# Side-chain variants of a minibinder against a Nostoc DUF4241 protein

The target is a DUF4241 domain-containing protein from the cyanobacterium Nostoc, and the sequence used here may be a single domain of it. The binding site consists mostly of loops, with short stretches of strand and helix, and mixes acidic side chains with glycines and hydrophobic residues.

Target sequence: MDYLKFVQAFQNQQVATSEPNEIIFNTYNIGELVLTSGRLVACDPLVNPDSEPFKVTLNPGRYPVILSVAHFQRNNDRRVVYAMLCLSQQTPVRWEMATTCNEDENLSLLAEGEIFGYGVDSGTGCFMDADAAEIINESMYSAYSTKTRAEDLTYQIECELQKNYSDTWDWANVCVDNSTHANVIAFHSGWGDGIYPTYFGYDATNNIVNVITDFNL

Starting minibinder, 68 residues: LSLADLFRISNVRQDDRGYYHVAGIRAERLEVYIEDGNYILVFSNPREEATFAIAPSGGIRSRRLKRF

Modelled complex:
């Protein structure tokens, strides 16, 4: 995790460099994620909503999701650089790459400069609780068997992304359970399709203070 | 698992020029082998390498990315 790039990305309207590729960063609070179980899923919600949650479990609660959007002045592109789940206001002192419970996701197996990540095949990433993921998957099976697309929550995510589209990026915040307020928060994945890592940020007392997906811009 | 199965699981498309399109990568080369009971697919070009570990049951165990 590049600490300098991270700091620059969350300072609104700051030029990241005085070099010929001027970049202006803007931040957007796109709502609060409801963690009903604290088992966090990060994935492409339109392709792999059945992805495994991260091994590390978070405290249940409601937490802001903040996007950093890089505005490339040369070509007028706007791309999501980071998606951040904010668990506290404490300053992180270190970052650790997130892994699922799959034993093949072992950080000791990585070569230098190699990352584990989730795959994106629809140009969309998300954060959601595993409970929300289960509801989304159930809605897909129900929609398939009844042939009723309007009840498919992935279709609702697509519709919300379209409503919030702004030149070259989008986001969505979709409630999937009215009783718990469980939701999915989705966002454009940098340059689109790829494999993207997620990191847990720790404070000086080893508490997790944020979760960040890095779209490698 | 067949090669066709592995491509479906990893969501690989091969274009009419023989390039592999997977995870935002246009790969020029594919290596397939078995390691520790998993199928390993390595898609690469001069700039990037994406590695999939796929269980015999068809589940993706990990996705790795390296940039050169």

All structures and outcomes here come from computation, and none has been measured. At the start, the binder meets the target mainly through its sixth strand, near the C-terminus, which forms backbone hydrogen bonds with target Ile115 and Gly117. Binder loop residues Asn11 and Ala23 also reach the site. Each design is made from, and compared with, the baseline, meaning the best design so far.

## Ser62→Lys

The Ser62→Lys variant, set against the baseline, is predicted to be a far weaker binder. Ser62, in the sixth strand, rests against target Asp104 and Phe116. With lysine, the binder cannot be placed reliably, so there are no new contacts to interpret. A positive charge might seem suited to the aspartate, but the long side chain may simply lack room. Serine stays.

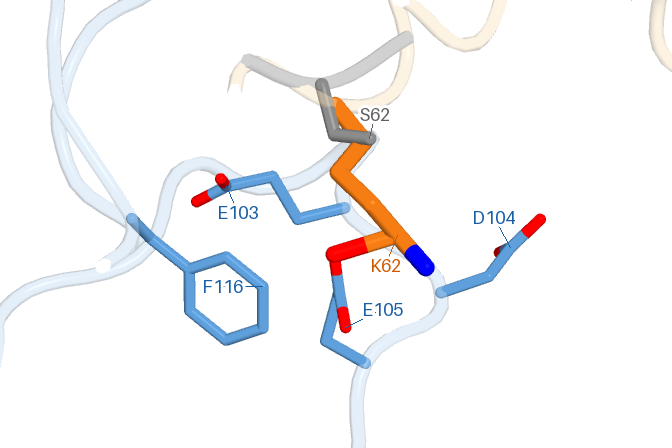
Ser62→Lys, with the old side chain in gray, the new one in orange, and target Glu103, Asp104, Glu105 and Phe116 in blue. Dashes in these pictures mark polar contacts in a single prediction; the text counts only contacts that most of the models share.

## Arg67→Ala

Arg67→Ala is computed to be strongly unfavorable for binding. Arg67 lies late in the sixth strand, against target Asn216. Cutting it back to a methyl group leaves the binding arrangement uncertain, a larger effect than that modest contact explains. Arginine is retained.

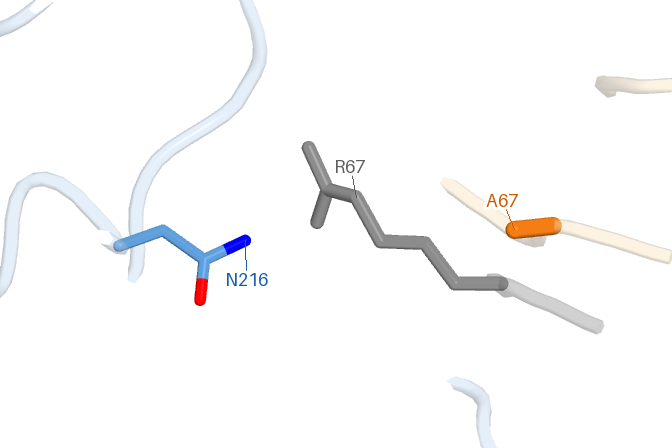
Arg67→Ala beside target Asn216.

## Arg64→Tyr

For this binder, Arg64→Tyr is expected to hinder binding severely. Arg64, also in the sixth strand, lies against target Leu110, Glu114 and Phe116 and forms a salt bridge with the glutamate. The tyrosine variant yields no dependable model of the complex. A rigid, neutral ring probably cannot replace a flexible chain that offers both nonpolar surface and a charged tip. The baseline is unchanged.

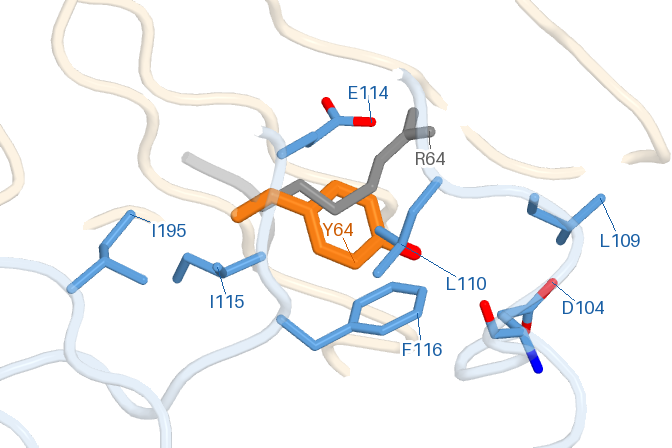
Arg64→Tyr laid onto the earlier design's pose, with target residues including Leu110, Glu114 and Phe116.

## Arg63→Val

When Arg63→Val is applied, binding to the target should strengthen. Both residues make the backbone hydrogen bond to target Gly117 and touch Ile195. Valine gives up the contact with Gly119 and adds a backbone hydrogen bond to target Glu103. Its compact, branched side chain favors strands and plausibly fits this nonpolar spot better.

The whole binder also shifts. Ile9 gains a backbone hydrogen bond to target Asn48, Ala23 reaches target Gly119, and Asn11 moves its packing from target Asp121 to Val47. Binder Asn38 loses its hydrogen bond to target Asp104, while binder Glu49 escapes the like charge of target Glu114. The benefit may owe much to this rearrangement. Val63 enters the baseline.

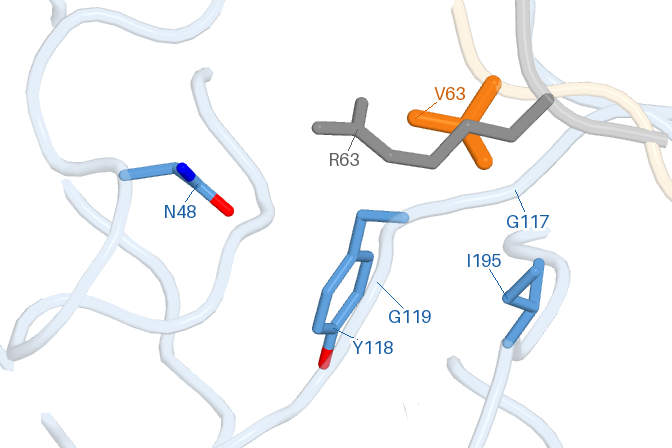
Arg63→Val with target Asn48, Gly117, Tyr118, Gly119 and Ile195.

## Lys66→Tyr

With Lys66→Tyr included, the binder is predicted to underperform the baseline by a wide margin. Lys66, in the sixth strand, leans on target Glu114. Tyrosine keeps that contact and adds target Ala111, but binder Arg64 no longer nestles against target Leu110 and Glu114. The bulky ring seems to gain its contact at a neighbor's expense. Lysine stays.

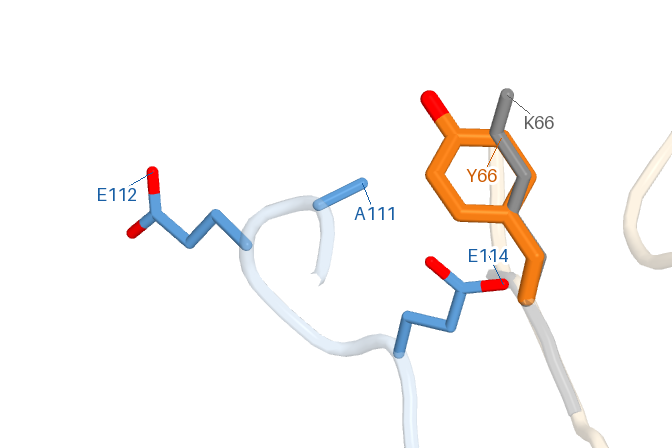
Lys66→Tyr near target Ala111, Glu112 and Glu114.

## Leu65→Tyr

As for Leu65→Tyr, the modelled binder ends up binding about as well as before. Either residue pairs its backbone with target Ile115 and sits against Ile115 and Ile195. This strand position apparently has room for a ring, but the extra size finds no new partner. The baseline keeps leucine.

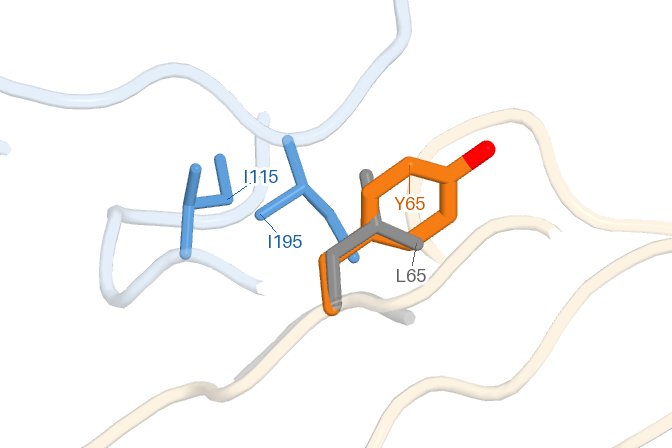
Leu65→Tyr with target Ile115 and Ile195.

## Ala23→Leu

The Ala23→Leu variant is predicted to be a much weaker binder than the baseline. From its loop, Ala23 sits against target Gly119 and Ile195, and its backbone hydrogen-bonds to Asp121 and Gly194. Leucine touches Gly119, Gly194 and Ile195 but loses those hydrogen bonds.

Binder Ile9 and Ile60 also lose their contacts with target Asn48, Asn11 leaves target Val47, and Glu49 again approaches target Glu114. The larger side chain probably holds the loop away from a surface that alanine can approach closely. Alanine remains.

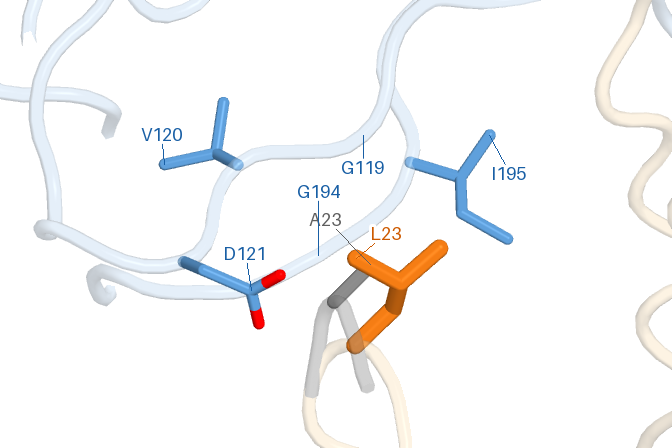
Ala23→Leu among target Gly119, Val120, Asp121, Gly194 and Ile195.

## Arg61→Glu

Arg61→Glu is computed to be unfavorable for binding. In the baseline, this sixth-strand arginine forms a salt bridge with target Glu52. Glutamate preserves the backbone hydrogen bond to target Thr100 and the contact with Asn102, but puts a negative charge beside Glu52. Trading attraction for repulsion is the likely cost, and binder Arg64 also loses its packing against target Glu114. The mutation is dropped.

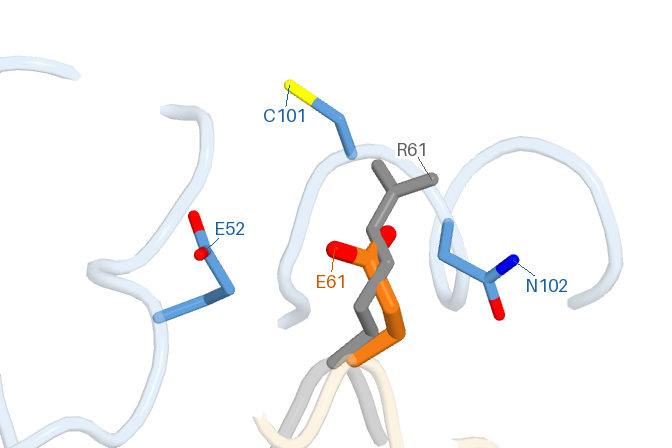
Arg61→Glu beside target Glu52, Cys101 and Asn102.

## Asn11→Arg

For this binder, Asn11→Arg is expected to hinder binding. The loop asparagine touches target Val47 and hydrogen-bonds to Asp121. Arginine, despite its charge, does not pair with the aspartate and bonds to the backbone of Val47 instead.

Binder Lys66 picks up target Ala111, but Ile9 and Ile60 let go of target Asn48, and Ile60 loses its backbone pairing with target Glu52. The longer side chain may unsettle the fit along this target loop. Asparagine stays.

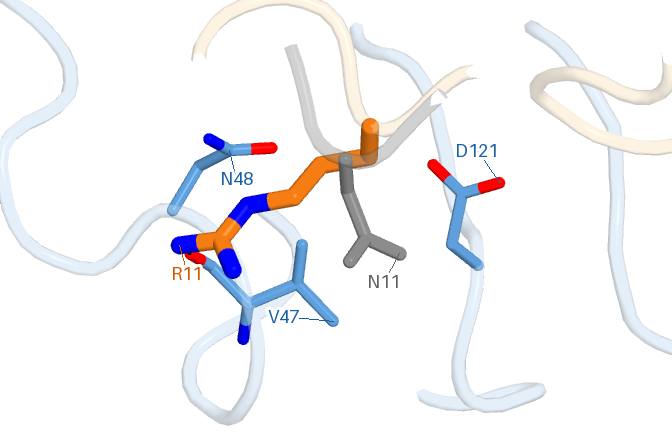
Asn11→Arg with target Val47, Asn48 and Asp121.

## Arg64→Met

When Arg64→Met is applied, binding should weaken. Methionine preserves the hydrophobic contacts with target Leu110 and Phe116 but loses the packing and salt bridge with Glu114. Binder Lys66 takes up a salt bridge to that glutamate, and Asn38 gains a hydrogen bond to target Asn102, without making up the difference. Together with the tyrosine result, this suggests that position 64 needs charge as well as nonpolar surface. Arginine is kept.

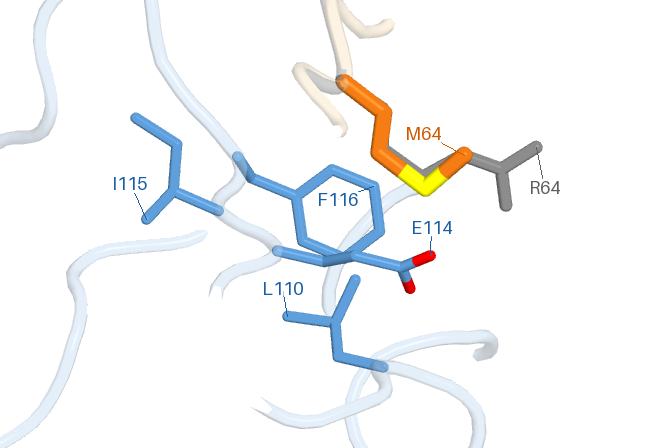
Arg64→Met with target Leu110, Glu114, Ile115 and Phe116.

## Ser10→Leu

With Ser10→Leu included, the binder is predicted to outbind the baseline. Ser10, in the first helix, only grazes target Asp121, and leucine makes similarly faint contact with Asn48 and Asp121. Elsewhere, binder Ile60 gains a backbone pairing with target Asp50, while Asn11 loses its hydrogen bond to target Asp121.

Leucine's own contacts do not explain the gain. It may act indirectly, perhaps by steadying the helix, a conformation it favors more than serine does. Leu10 joins Val63 in the baseline.

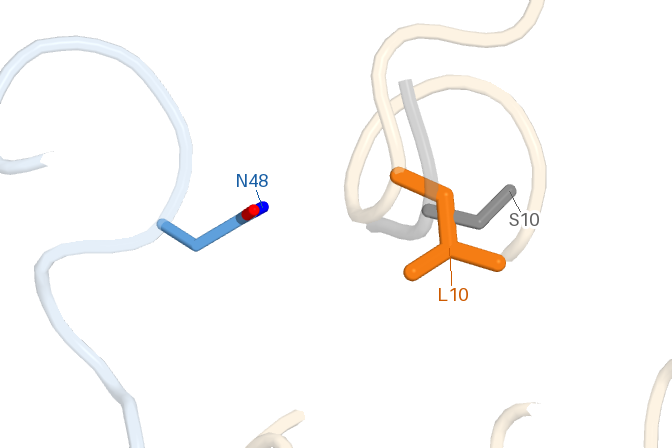
Ser10→Leu near target Asn48.

## Arg13→His

As for Arg13→His, predicted binding ends up about where it was. Arg13, in the first strand, forms a salt bridge with target Asp121, whereas histidine makes no persistent contact with the target. The bridge appears to contribute little, as can happen when water competes for both charges. The baseline retains arginine.

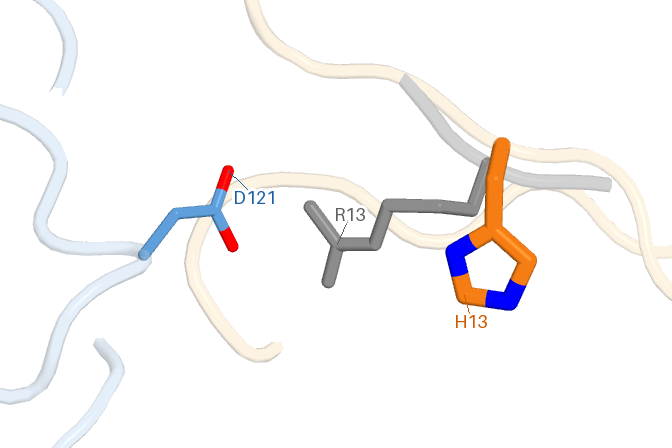
Arg13→His beside target Asp121.

## Arg67→Tyr

The Arg67→Tyr variant, set against the baseline, is modelled as a far weaker binder. Arg67 now only brushes target Asn216, and tyrosine scarcely reaches Gly113. Farther away, binder Arg13 loses its salt bridge with target Asp121, and Ile60 its backbone pairing with target Asp50.

As with alanine, local contacts do not account for so large a drop. Both mutations remove a positive charge near an acidic target, which may contribute. Arginine stays.

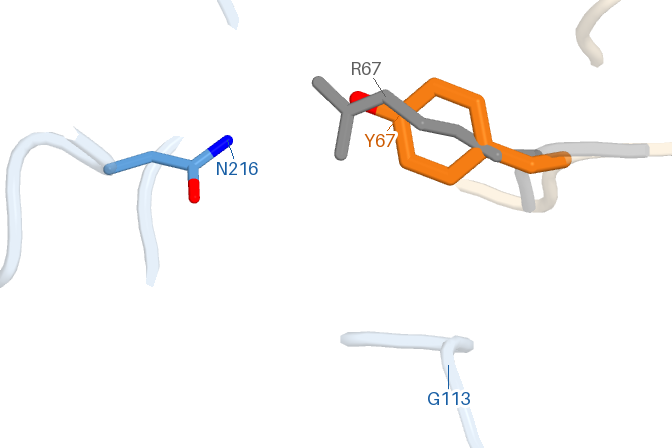
Arg67→Tyr with target Gly113 and Asn216.

## Leu65→Val

Leu65→Val is predicted to be unfavorable for binding. Valine keeps the backbone pairing with target Ile115 and still touches Ile115 and Ile195, but neighboring binder Arg64 loses its packing against target Leu110 and Glu114. Since tyrosine is tolerated here, valine may be too short, or branched too near the backbone, to seat this part of the strand equally well. Leucine remains.

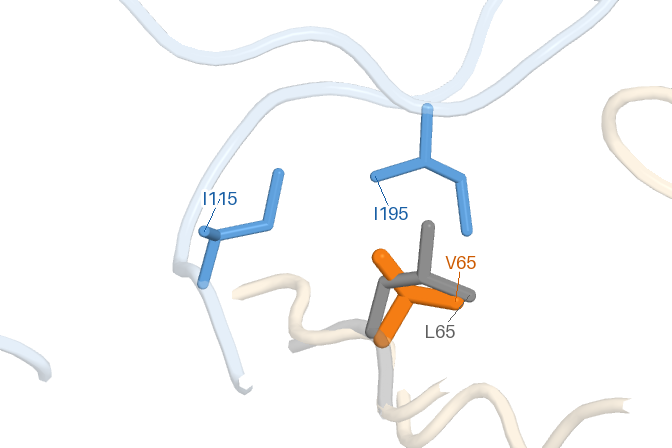
Leu65→Val with target Ile115 and Ile195.

## Lys66→His

For this binder, Lys66→His is expected to be roughly binding-neutral. Histidine rests on target Glu114 as lysine does. Binder Arg64 loses its packing against that glutamate but keeps target Leu110, which may be why histidine is tolerated where the larger tyrosine is not. The mutation is not carried forward.

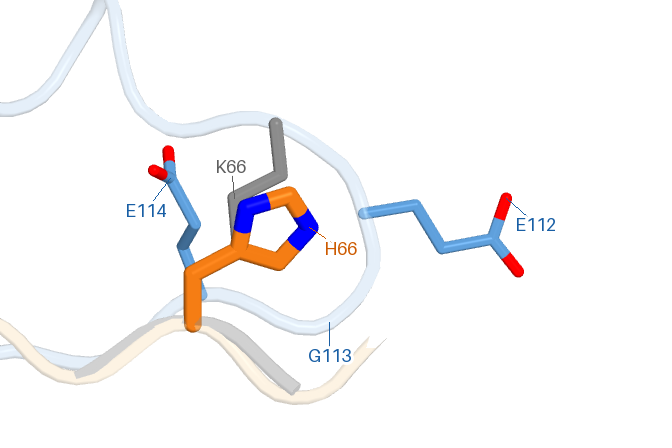
Lys66→His near target Glu112, Gly113 and Glu114.

## The final design

The best design of the series carries Ser10→Leu and Arg63→Val. It is predicted to bind far better than the start, and its interface is modelled with confidence.

Final sequence: LSLADLFRILNVRQDDRGYYHVAGIRAERLEVYIEDGNYILVFSNPREEATFAIAPSGGIRSVRLKRF

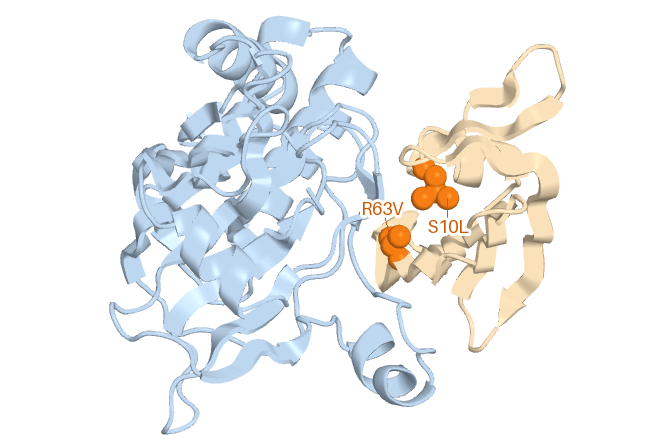
The final complex, with the target in pale blue, the binder in pale orange, and the Ser10→Leu and Arg63→Val side chains as orange spheres.

## What this target wants from a binder

The predictions favor an interface carried by binder strand residues 60 to 66, with Ile60 pairing its backbone with target Asp50 and Glu52, Val63 with Gly117, and Leu65 with Ile115. Facing target Ile195, they prefer compact valine to arginine at 63, and leucine or tyrosine to valine at 65. Arginine suits position 61, opposite target Glu52, and position 64, where it both pairs with target Glu114 and covers Leu110 and Phe116.

Outside that stretch, they favor a small alanine at 23, whose backbone can reach target Asp121 and Gly194, and asparagine over arginine at 11. Binder Leu10 and Arg67 are preferred despite little direct contact, while histidine is tolerated at 13 or 66. The changes to avoid, on these predictions, are added bulk at 23 or 62, tyrosine at 66, and replacement of the arginines at 61, 64 or 67 with neutral or acidic residues like those tried.